Mutations in a nanobody designed against an ArnR1-like winged helix-turn-helix protein

The target is an ArnR1-like winged helix-turn-helix domain-containing protein from Bacteroidota.

Target sequence: MDNKYTTLHTLAEISQEAPNPVQYLCTPREMILHSTFDWDLIHKHLTDLEAEGLVKVIKADTFLYTITQSGLDKISASQQKPAKELLLSFKDEVISK

Starting nanobody, numbered sequentially along the chain: EVQLQASGGGFVQPGGSLRLSCAASGSTSSISSMGWFRQAPGKEREFVSAIRLGGGGDSYYADSVKGRFTISRDNSKNTVYLQMNSLRAEDTATYYCAPPGVSLYDDDYDYWGQGTQVTVSS

A model of the two together, with the target as the first chain:
Amino acid sequence: MDNKYTTLHTLAEISQEAPNPVQYLCTPREMILHSTFDWDLIHKHLTDLEAEGLVKVIKADTFLYTITQSGLDKISASQQKPAKELLLSFKDEVISK
Amino acid sequence: EVQLQASGGGFVQPGGSLRLSCAASGSTSSISSMGWFRQAPGKEREFVSAIRLGGGGDSYYADSVKGRFTISRDNSKNTVYLQMNSLRAEDTATYYCAPPGVSLYDDDYDYWGQGTQVTVSS
């Protein structure tokens, strides 16, 4: 289930190296090279993410994928975990002393 | 901010040719890719072609136009072109240039491209 958000994160990482990530056209090759999943699963994830509005899929002479602003926002919300998760990380450091 | 201006449309007979231009101005260093889209009356907008402006500069085409249309760029003029050859009646549409993946929910989506009419008719 949540494996599709791993694929979203991969697309975001590739796209964020560009000046404007939501305008970057990502190819199947780029996704395959940066993912541990096989292509059938990557493509299924991206199609499901398009249904959620987080990715746009363009059928050209190859598939092309762009992350949407909502997709970037989803990744940012996941990476900015609640403060208690950060505190648990600090607690682990203190406990090990 | 980037401003996009599409031009070059017109009336042409089947088998004819047109070249569309998409001129970008403003903060053009933020543009990673450029795309052409088209919309015929009563139909949804569809992808036509795209070009990556960085990296390898690869070009992509919808199956319906591959072999007939060529996208290219002139970075010195911040302009992307769509050369359309062997035009058919089904190519009749308003053509828009925009970066791929742009959301059209905002009031300013016409802001990036004005569209140019291409009419292919005998």

All structures and outcomes here come from computed predictions of the interface, not from measurements of binding.

The first mutant, P100Q, replaces a CDR3 proline that rests against target Leu25. It is expected to be a weaker binder, and the starting design remains the template, the best design so far. No reliable pose emerges, but a polar amide is probably a poor partner for the hydrophobic leucine.

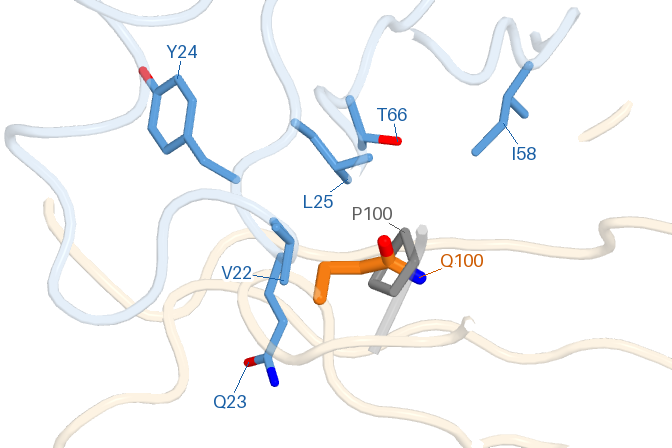
P100Q overlaid on the template's pose near Gln23, Leu25 and Ile58, with the old side chain gray, the new one orange and target residues blue. Each close-up shows one of several predicted models, with close polar atoms joined by dashes; the text goes by what most predictions agree on, which may be fewer bonds.

In S30D/G55P/V102Q, Ser30 of CDR1 only grazes target Pro19, Asn20 and Gln23, while Gly55 of CDR2 and Val102 of CDR3 make no lasting contact. The combination is predicted to be helpful and becomes the template. Asp30 stays peripheral, Pro55 remains off the target, and Gln102 just reaches target Val22. These contacts do not explain the gain, although proline may stiffen CDR2.

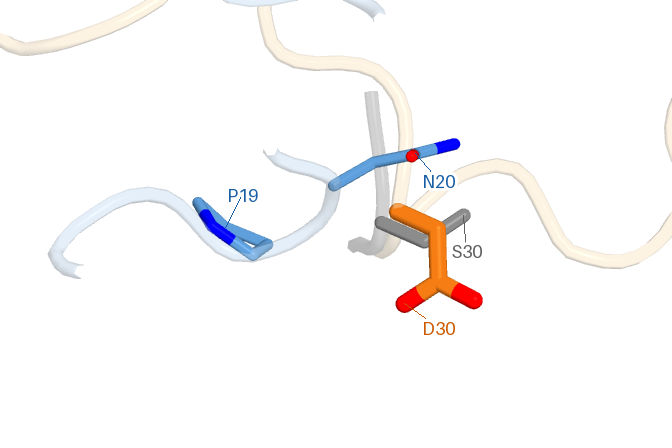
S30D beside target Pro19 and Asn20.

P100M changes only the proline that meets target Leu25. This mutant is expected to be a stronger binder and is carried forward. Met100 keeps the leucine contact, while binder Ser32 settles against target Asn20 and framework Tyr60 against target Thr27. A flexible, nonpolar side chain probably fits this hydrophobic surface better than proline or glutamine does.

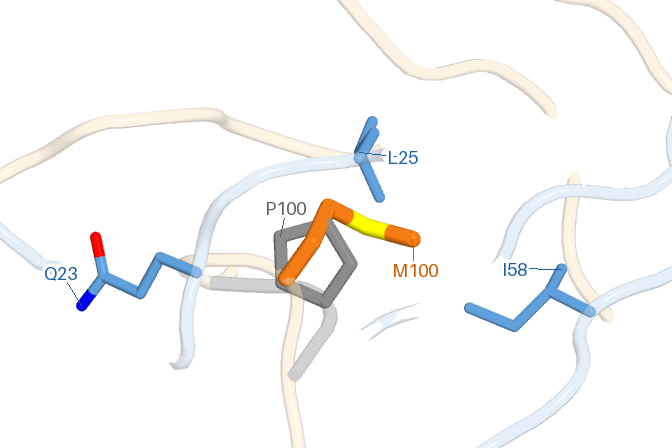
P100M with target Gln23, Leu25 and Ile58.

P99H/M100E/Y105Q alters CDR3, where Pro99 lies against target Gln23, Met100 against Leu25 and Tyr105 against Lys56. The set is predicted to be severely damaging and is discarded. The model finds no dependable pose. A carboxylate beside the target's leucine is a plausible cause, though its effect cannot be separated from the other mutations.

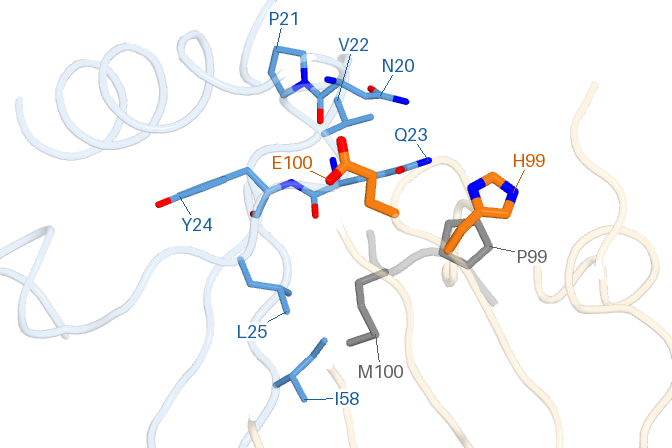
M100E and P99H overlaid on the template's pose near target Gln23, Tyr24 and Leu25.

S32N/M100F/Q102G replaces Ser32, which hydrogen-bonds to the backbone of target Asn20 and to Gln23, along with Met100 at target Leu25 and Gln102, which now touches target Thr68 and bonds to the Gln69 backbone. A much weaker binder is expected. Asn32 loses the serine's bonds and leans on target Tyr24, Phe100 extends to target Ile58, and Gly102 bonds through its backbone to target Val22 and Thr66. The new contacts apparently fail to compensate for those lost.

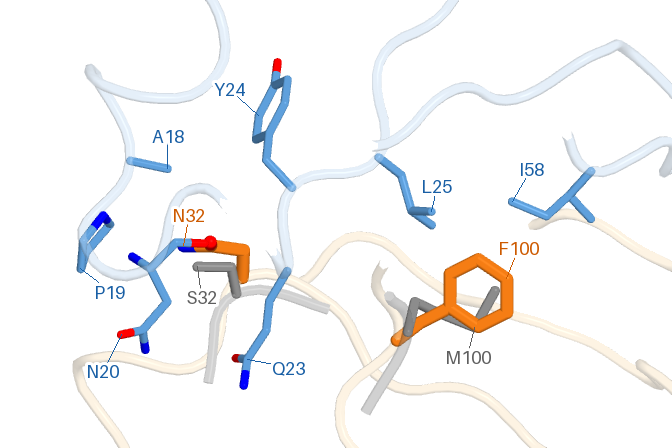
S32N and M100F with target Asn20, Gln23, Tyr24, Leu25 and Ile58.

D30G/M100F/Y105L changes the peripheral Asp30 and the CDR3 residues facing target Leu25 and Lys56. It is predicted to be harmful, so the template stands. Phe100 spreads across target Leu25, Ile58 and Thr66, but Leu105 leaves Lys56, and binder Ser32 loses its hold on target Asn20. The rigid ring may shift the neighboring CDR1, or the lost tyrosine may matter.

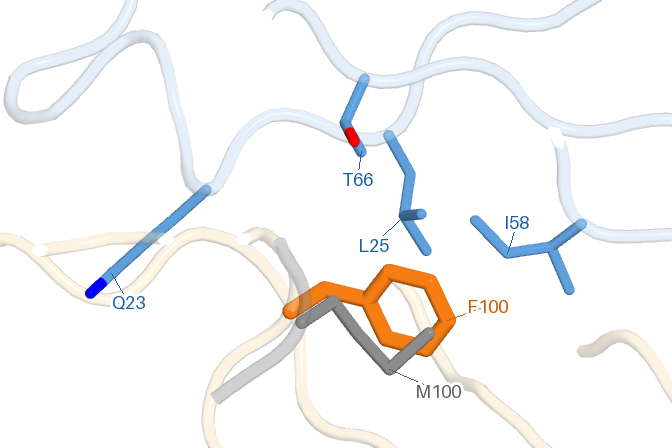
M100F with target Leu25, Ile58 and Thr66.

In I31V/S32L/Y105G, the outgoing residues are Ile31, which skims target Gln23, the hydrogen-bonding Ser32, and Tyr105 at target Lys56. This mutant is expected to be a weaker binder. Leu32 meets target Ala18, Pro19 and Tyr24 without forming hydrogen bonds, while Val31 and Gly105 lose touch with the target. Hydrophobic contact seems an inadequate substitute for the serine's polar interactions.

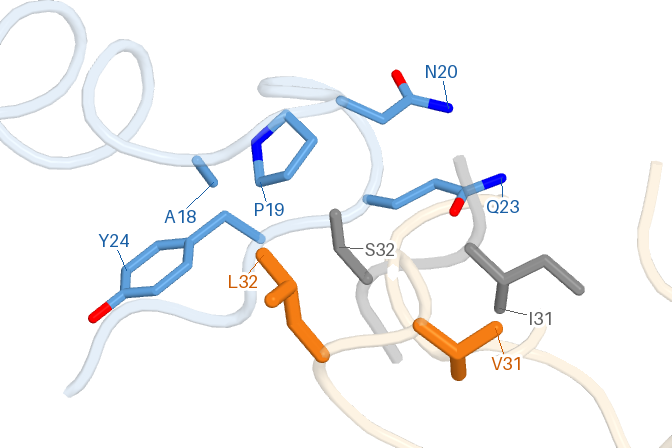
S32L and I31V with target Ala18, Pro19, Gln23 and Tyr24.

D30N/S32I/G101Y pairs mutations at the peripheral Asp30 and at Ser32, the partner of target Asn20 and Gln23, with one at Gly101, which lightly brushes target Val22 and Thr66. Together they are predicted to be highly damaging. Ile32 keeps the bond to Gln23 but not to Asn20, and Tyr101 presses against Val22 and Gln23. Added bulk on both sides of this target segment may crowd it.

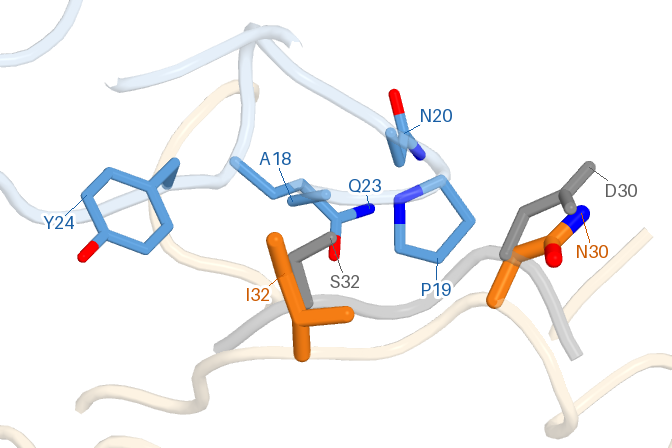
S32I and D30N with target Pro19, Asn20, Gln23 and Tyr24.

D30S/R52S/Q102A shortens Asp30, Gln102 at target Thr68 and Gln69, and Arg52 of CDR2. The arginine contacts and hydrogen-bonds to target Tyr24 and Leu25 and forms a salt bridge with target Glu30. The mutations are predicted to be tolerated, with no real gain, and are not kept. Ser52 retains only a faint contact with Leu25, and Ala102 with target Lys56. The arginine's network may be worth less than it appears, perhaps because ordering a long, charged side chain is costly.

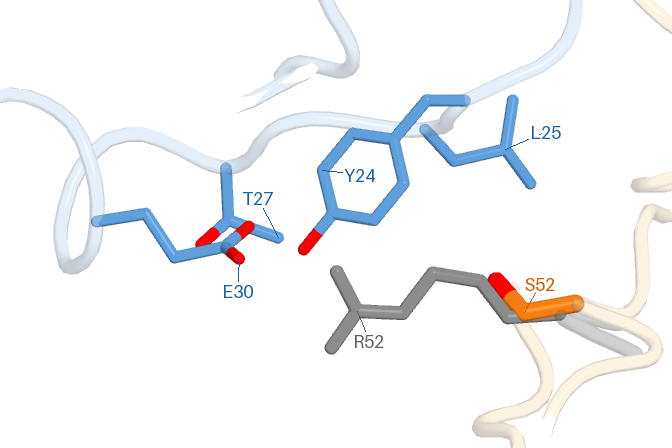
R52S with target Tyr24, Leu25, Thr27 and Glu30.

S29R/I31L/S33L lies entirely in CDR1. Ser29 and Ile31 graze target Pro19 and Gln23, respectively, whereas Ser33 bonds to the Gln23 backbone and touches target Leu25. The result is expected to be a far weaker binder, and no reliable pose is obtained. Leu33 cannot make the serine's side-chain hydrogen bond, which is one likely cause.

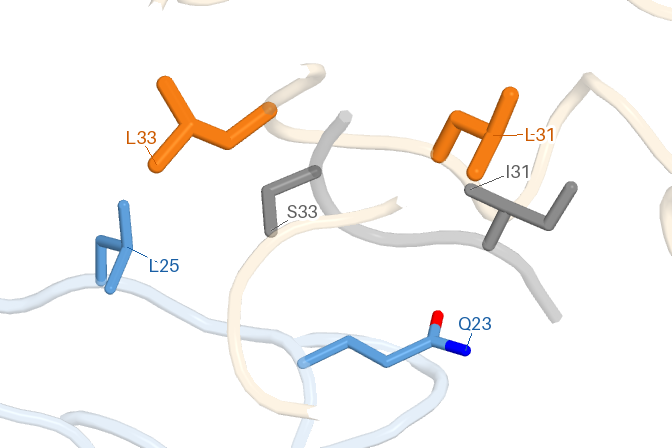
S33L and I31L near target Gln23 and Leu25.

I31Y/M100I/Y105E replaces the residues bordering target Gln23, Leu25 and Lys56, in that order. The prediction is that the set is harmful. Tyr31 lies more fully against Gln23 and Ile100 still meets Leu25, but Glu105 forms no lasting contact with the lysine despite its opposite charge. Branched isoleucine may adapt to the surface less readily than methionine.

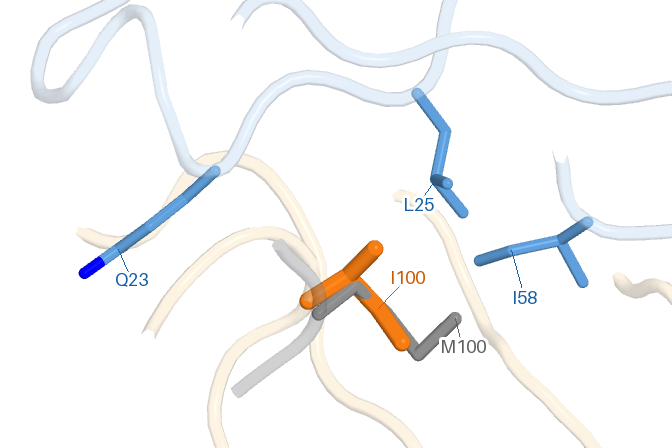
M100I with target Gln23, Leu25 and Ile58.

I31T/P99N/M100W changes Ile31 and Pro99, both beside target Gln23, and Met100 at target Leu25. This mutant is expected to be a much weaker binder. Asn99 keeps the Gln23 contact, and Trp100 covers target Gln23, Leu25 and Ile58. As with phenylalanine, a larger footprint brings no overall benefit, possibly because the ring is too bulky or because CDR3 loses the restraint of its proline.

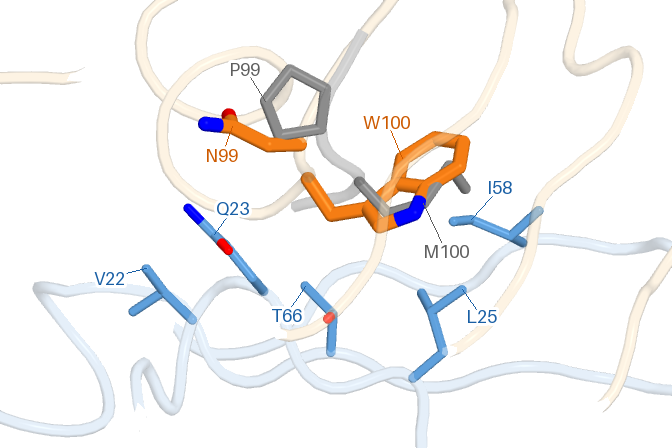
M100W and P99N with target Gln23, Leu25 and Ile58.

S32T/S33T/R52G adds a methyl group to each serine that bonds to the target's Asn20–Gln23 segment and removes the arginine reaching target Tyr24, Leu25 and Glu30. It is predicted to be damaging. Thr33 preserves the serine's contacts, Thr32 bonds to Gln23 but not Asn20, and Gly52 makes no stable contact. Since the Ser52 mutant is tolerated, the threonines or a looser CDR2 are likelier causes than the missing charge.

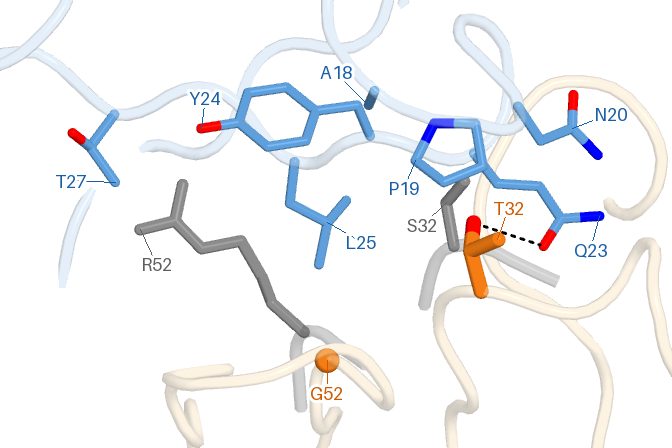
S32T and R52G with target Asn20, Gln23, Tyr24 and Leu25.

S33N/Q102E/Y105N affects Ser33 at target Gln23 and Leu25, Gln102 at target Thr68 and Gln69, and Tyr105 at target Lys56. The mutant is expected to be a stronger binder and becomes the template. Asn33 maintains the serine's contacts, while Glu102 retains the glutamine's and adds backbone hydrogen bonds to target Val22 and Gln23. Asn105 leaves the lysine, and binder Ser32 releases target Asn20. Firmer anchoring of CDR3 may outweigh these losses, since a carboxylate accepts backbone hydrogen bonds well.

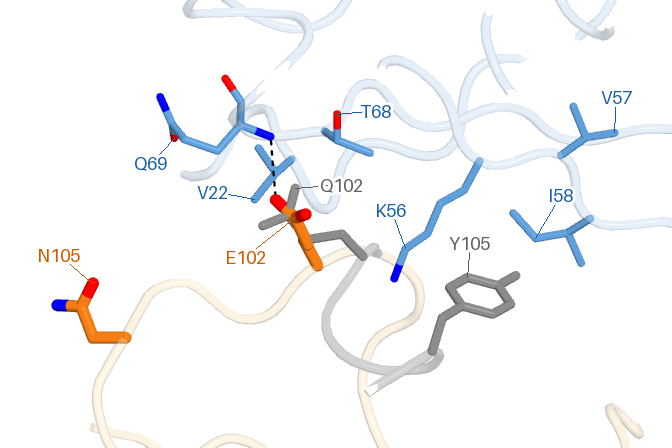
Q102E and Y105N with target Val22, Lys56, Thr68 and Gln69.

R52N/E102Q/N105Y replaces Arg52, now engaged with target Leu25 and Glu30, Glu102 at target Val22, Gln23, Thr68 and Gln69, and the unengaged Asn105. The combination is predicted to be very harmful and is set aside. Asn52 touches Leu25 without the arginine's hydrogen bond or salt bridge, Tyr105 finds no partner, and Gln102 keeps the glutamate's contacts. Lost polar interactions or the lost charge at position 102 could be responsible.

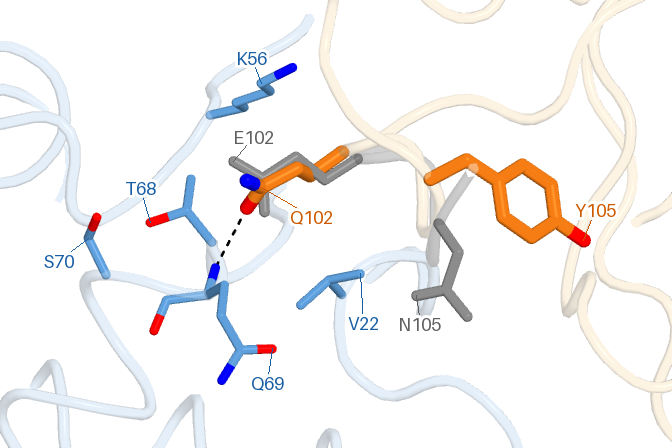
E102Q and N105Y with target Val22, Lys56, Thr68 and Gln69.

N33S/R52N/N105Y changes Asn33, which meets target Gln23 and Leu25, together with the same salt-bridging Arg52 and unengaged Asn105. It is predicted to be advantageous and is adopted as the template. Asn52 contacts target Tyr24 and Leu25 and bonds to the Leu25 backbone, Tyr105 returns to target Lys56, and binder Ser32 regains target Asn20. This mutant differs from the preceding one only in having Ser33 and Glu102, so one or both account for the contrast. The smaller serine may leave room for Asn52 beside Leu25.

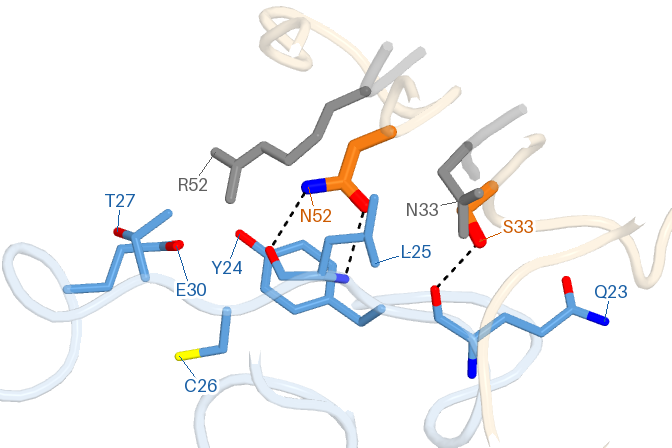
R52N and N33S with target Gln23, Tyr24, Leu25 and Glu30.

S29M/S32H/A50F enlarges Ser29 near target Pro19, Ser32, which bonds to target Asn20 and Gln23, and Ala50 of CDR2, at the fringe of target Leu25. A far weaker binder is expected. No trustworthy pose results, and the rings at positions 32 and 50 may simply lack room.

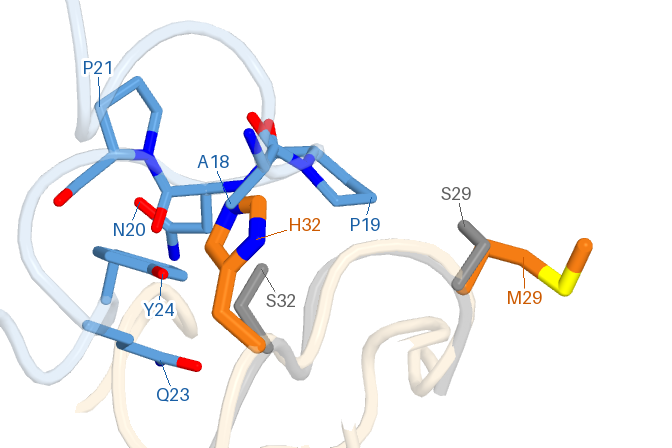
S32H and S29M overlaid on the template's pose near target Pro19, Asn20 and Gln23.

D30E lengthens binder Asp30, whose backbone now hydrogen-bonds to target Asn20. The mutation is predicted to be harmless but no improvement, so aspartate stays. The glutamate makes the same bond, as is reasonable for a contact that does not use the side chain.

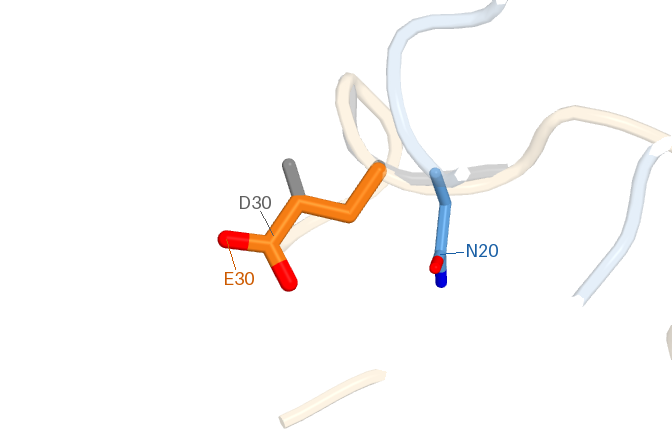
D30E beside target Asn20.

I51D/P99I/M100F replaces Ile51 of CDR2, which only skirts target Leu25, with Pro99 and Met100 at target Gln23 and Leu25 changing alongside it. The set is predicted to be strongly damaging. Asp51 makes no stable contact, Ile99 still meets Gln23, and Phe100 again reaches target Ile58, while binder Tyr60 loses contact with Leu25. A charge at the normally inward-facing position 51 may destabilize CDR2, and the aromatic ring may again fit poorly.

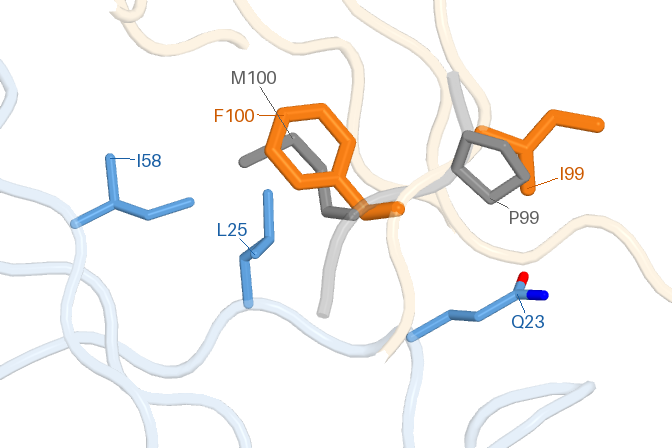
M100F and P99I with target Gln23, Leu25 and Ile58.

The best design overall is the template produced by N33S/R52N/N105Y. It differs from the start by S30D/R52N/G55P/P100M/V102E, has a confidently modelled interface, and is expected to be a much stronger binder.

Its sequence: EVQLQASGGGFVQPGGSLRLSCAASGSTSDISSMGWFRQAPGKEREFVSAINLGPGGDSYYADSVKGRFTISRDNSKNTVYLQMNSLRAEDTATYYCAPMGESLYDDDYDYWGQGTQVTVSS

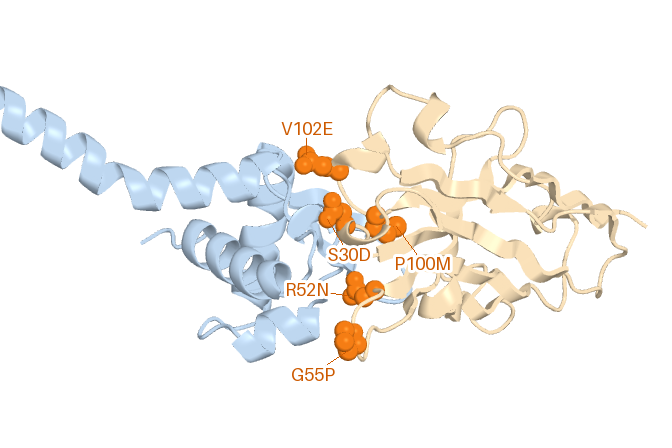
The complete final complex, with the target pale blue, the binder pale orange and side chains that differ from the start as orange spheres.

The predictions favor a binder that meets the target's Asn20–Leu25 segment with compact polar residues and covers Leu25 with a flexible hydrophobic one. Serine is preferred at binder position 32, every mutant replacing it having fared worse, and position 33 suits a small hydrogen-bond donor to the target's Gln23 backbone. Asparagine at 52 can bond to the Leu25 backbone when accompanied by Ser33 and Glu102, making the salt bridge to target Glu30 dispensable. Methionine at 100 is the only gain isolated by a single mutation. Glutamate at 102 appears suited to target Lys56, Thr68 and the Gln69 backbone, whereas Tyr105 adds an optional contact and position 30 accepts either acidic residue.

The unmutated framework supplies the rest of the modelled interface: Phe47 against target Ile58 and Ala60, Tyr60 across target Leu25, Thr27, Thr62 and Leu64, and the Tyr61 backbone and Lys66 charge at target Asp61. The predictions argue against bulky residues at 32 and 33, polar or aromatic residues at 100, and replacing Pro99, although most of that evidence comes from combined mutations. On this target, they favor well-placed hydrogen bonds and moderate side-chain size over a larger contact area.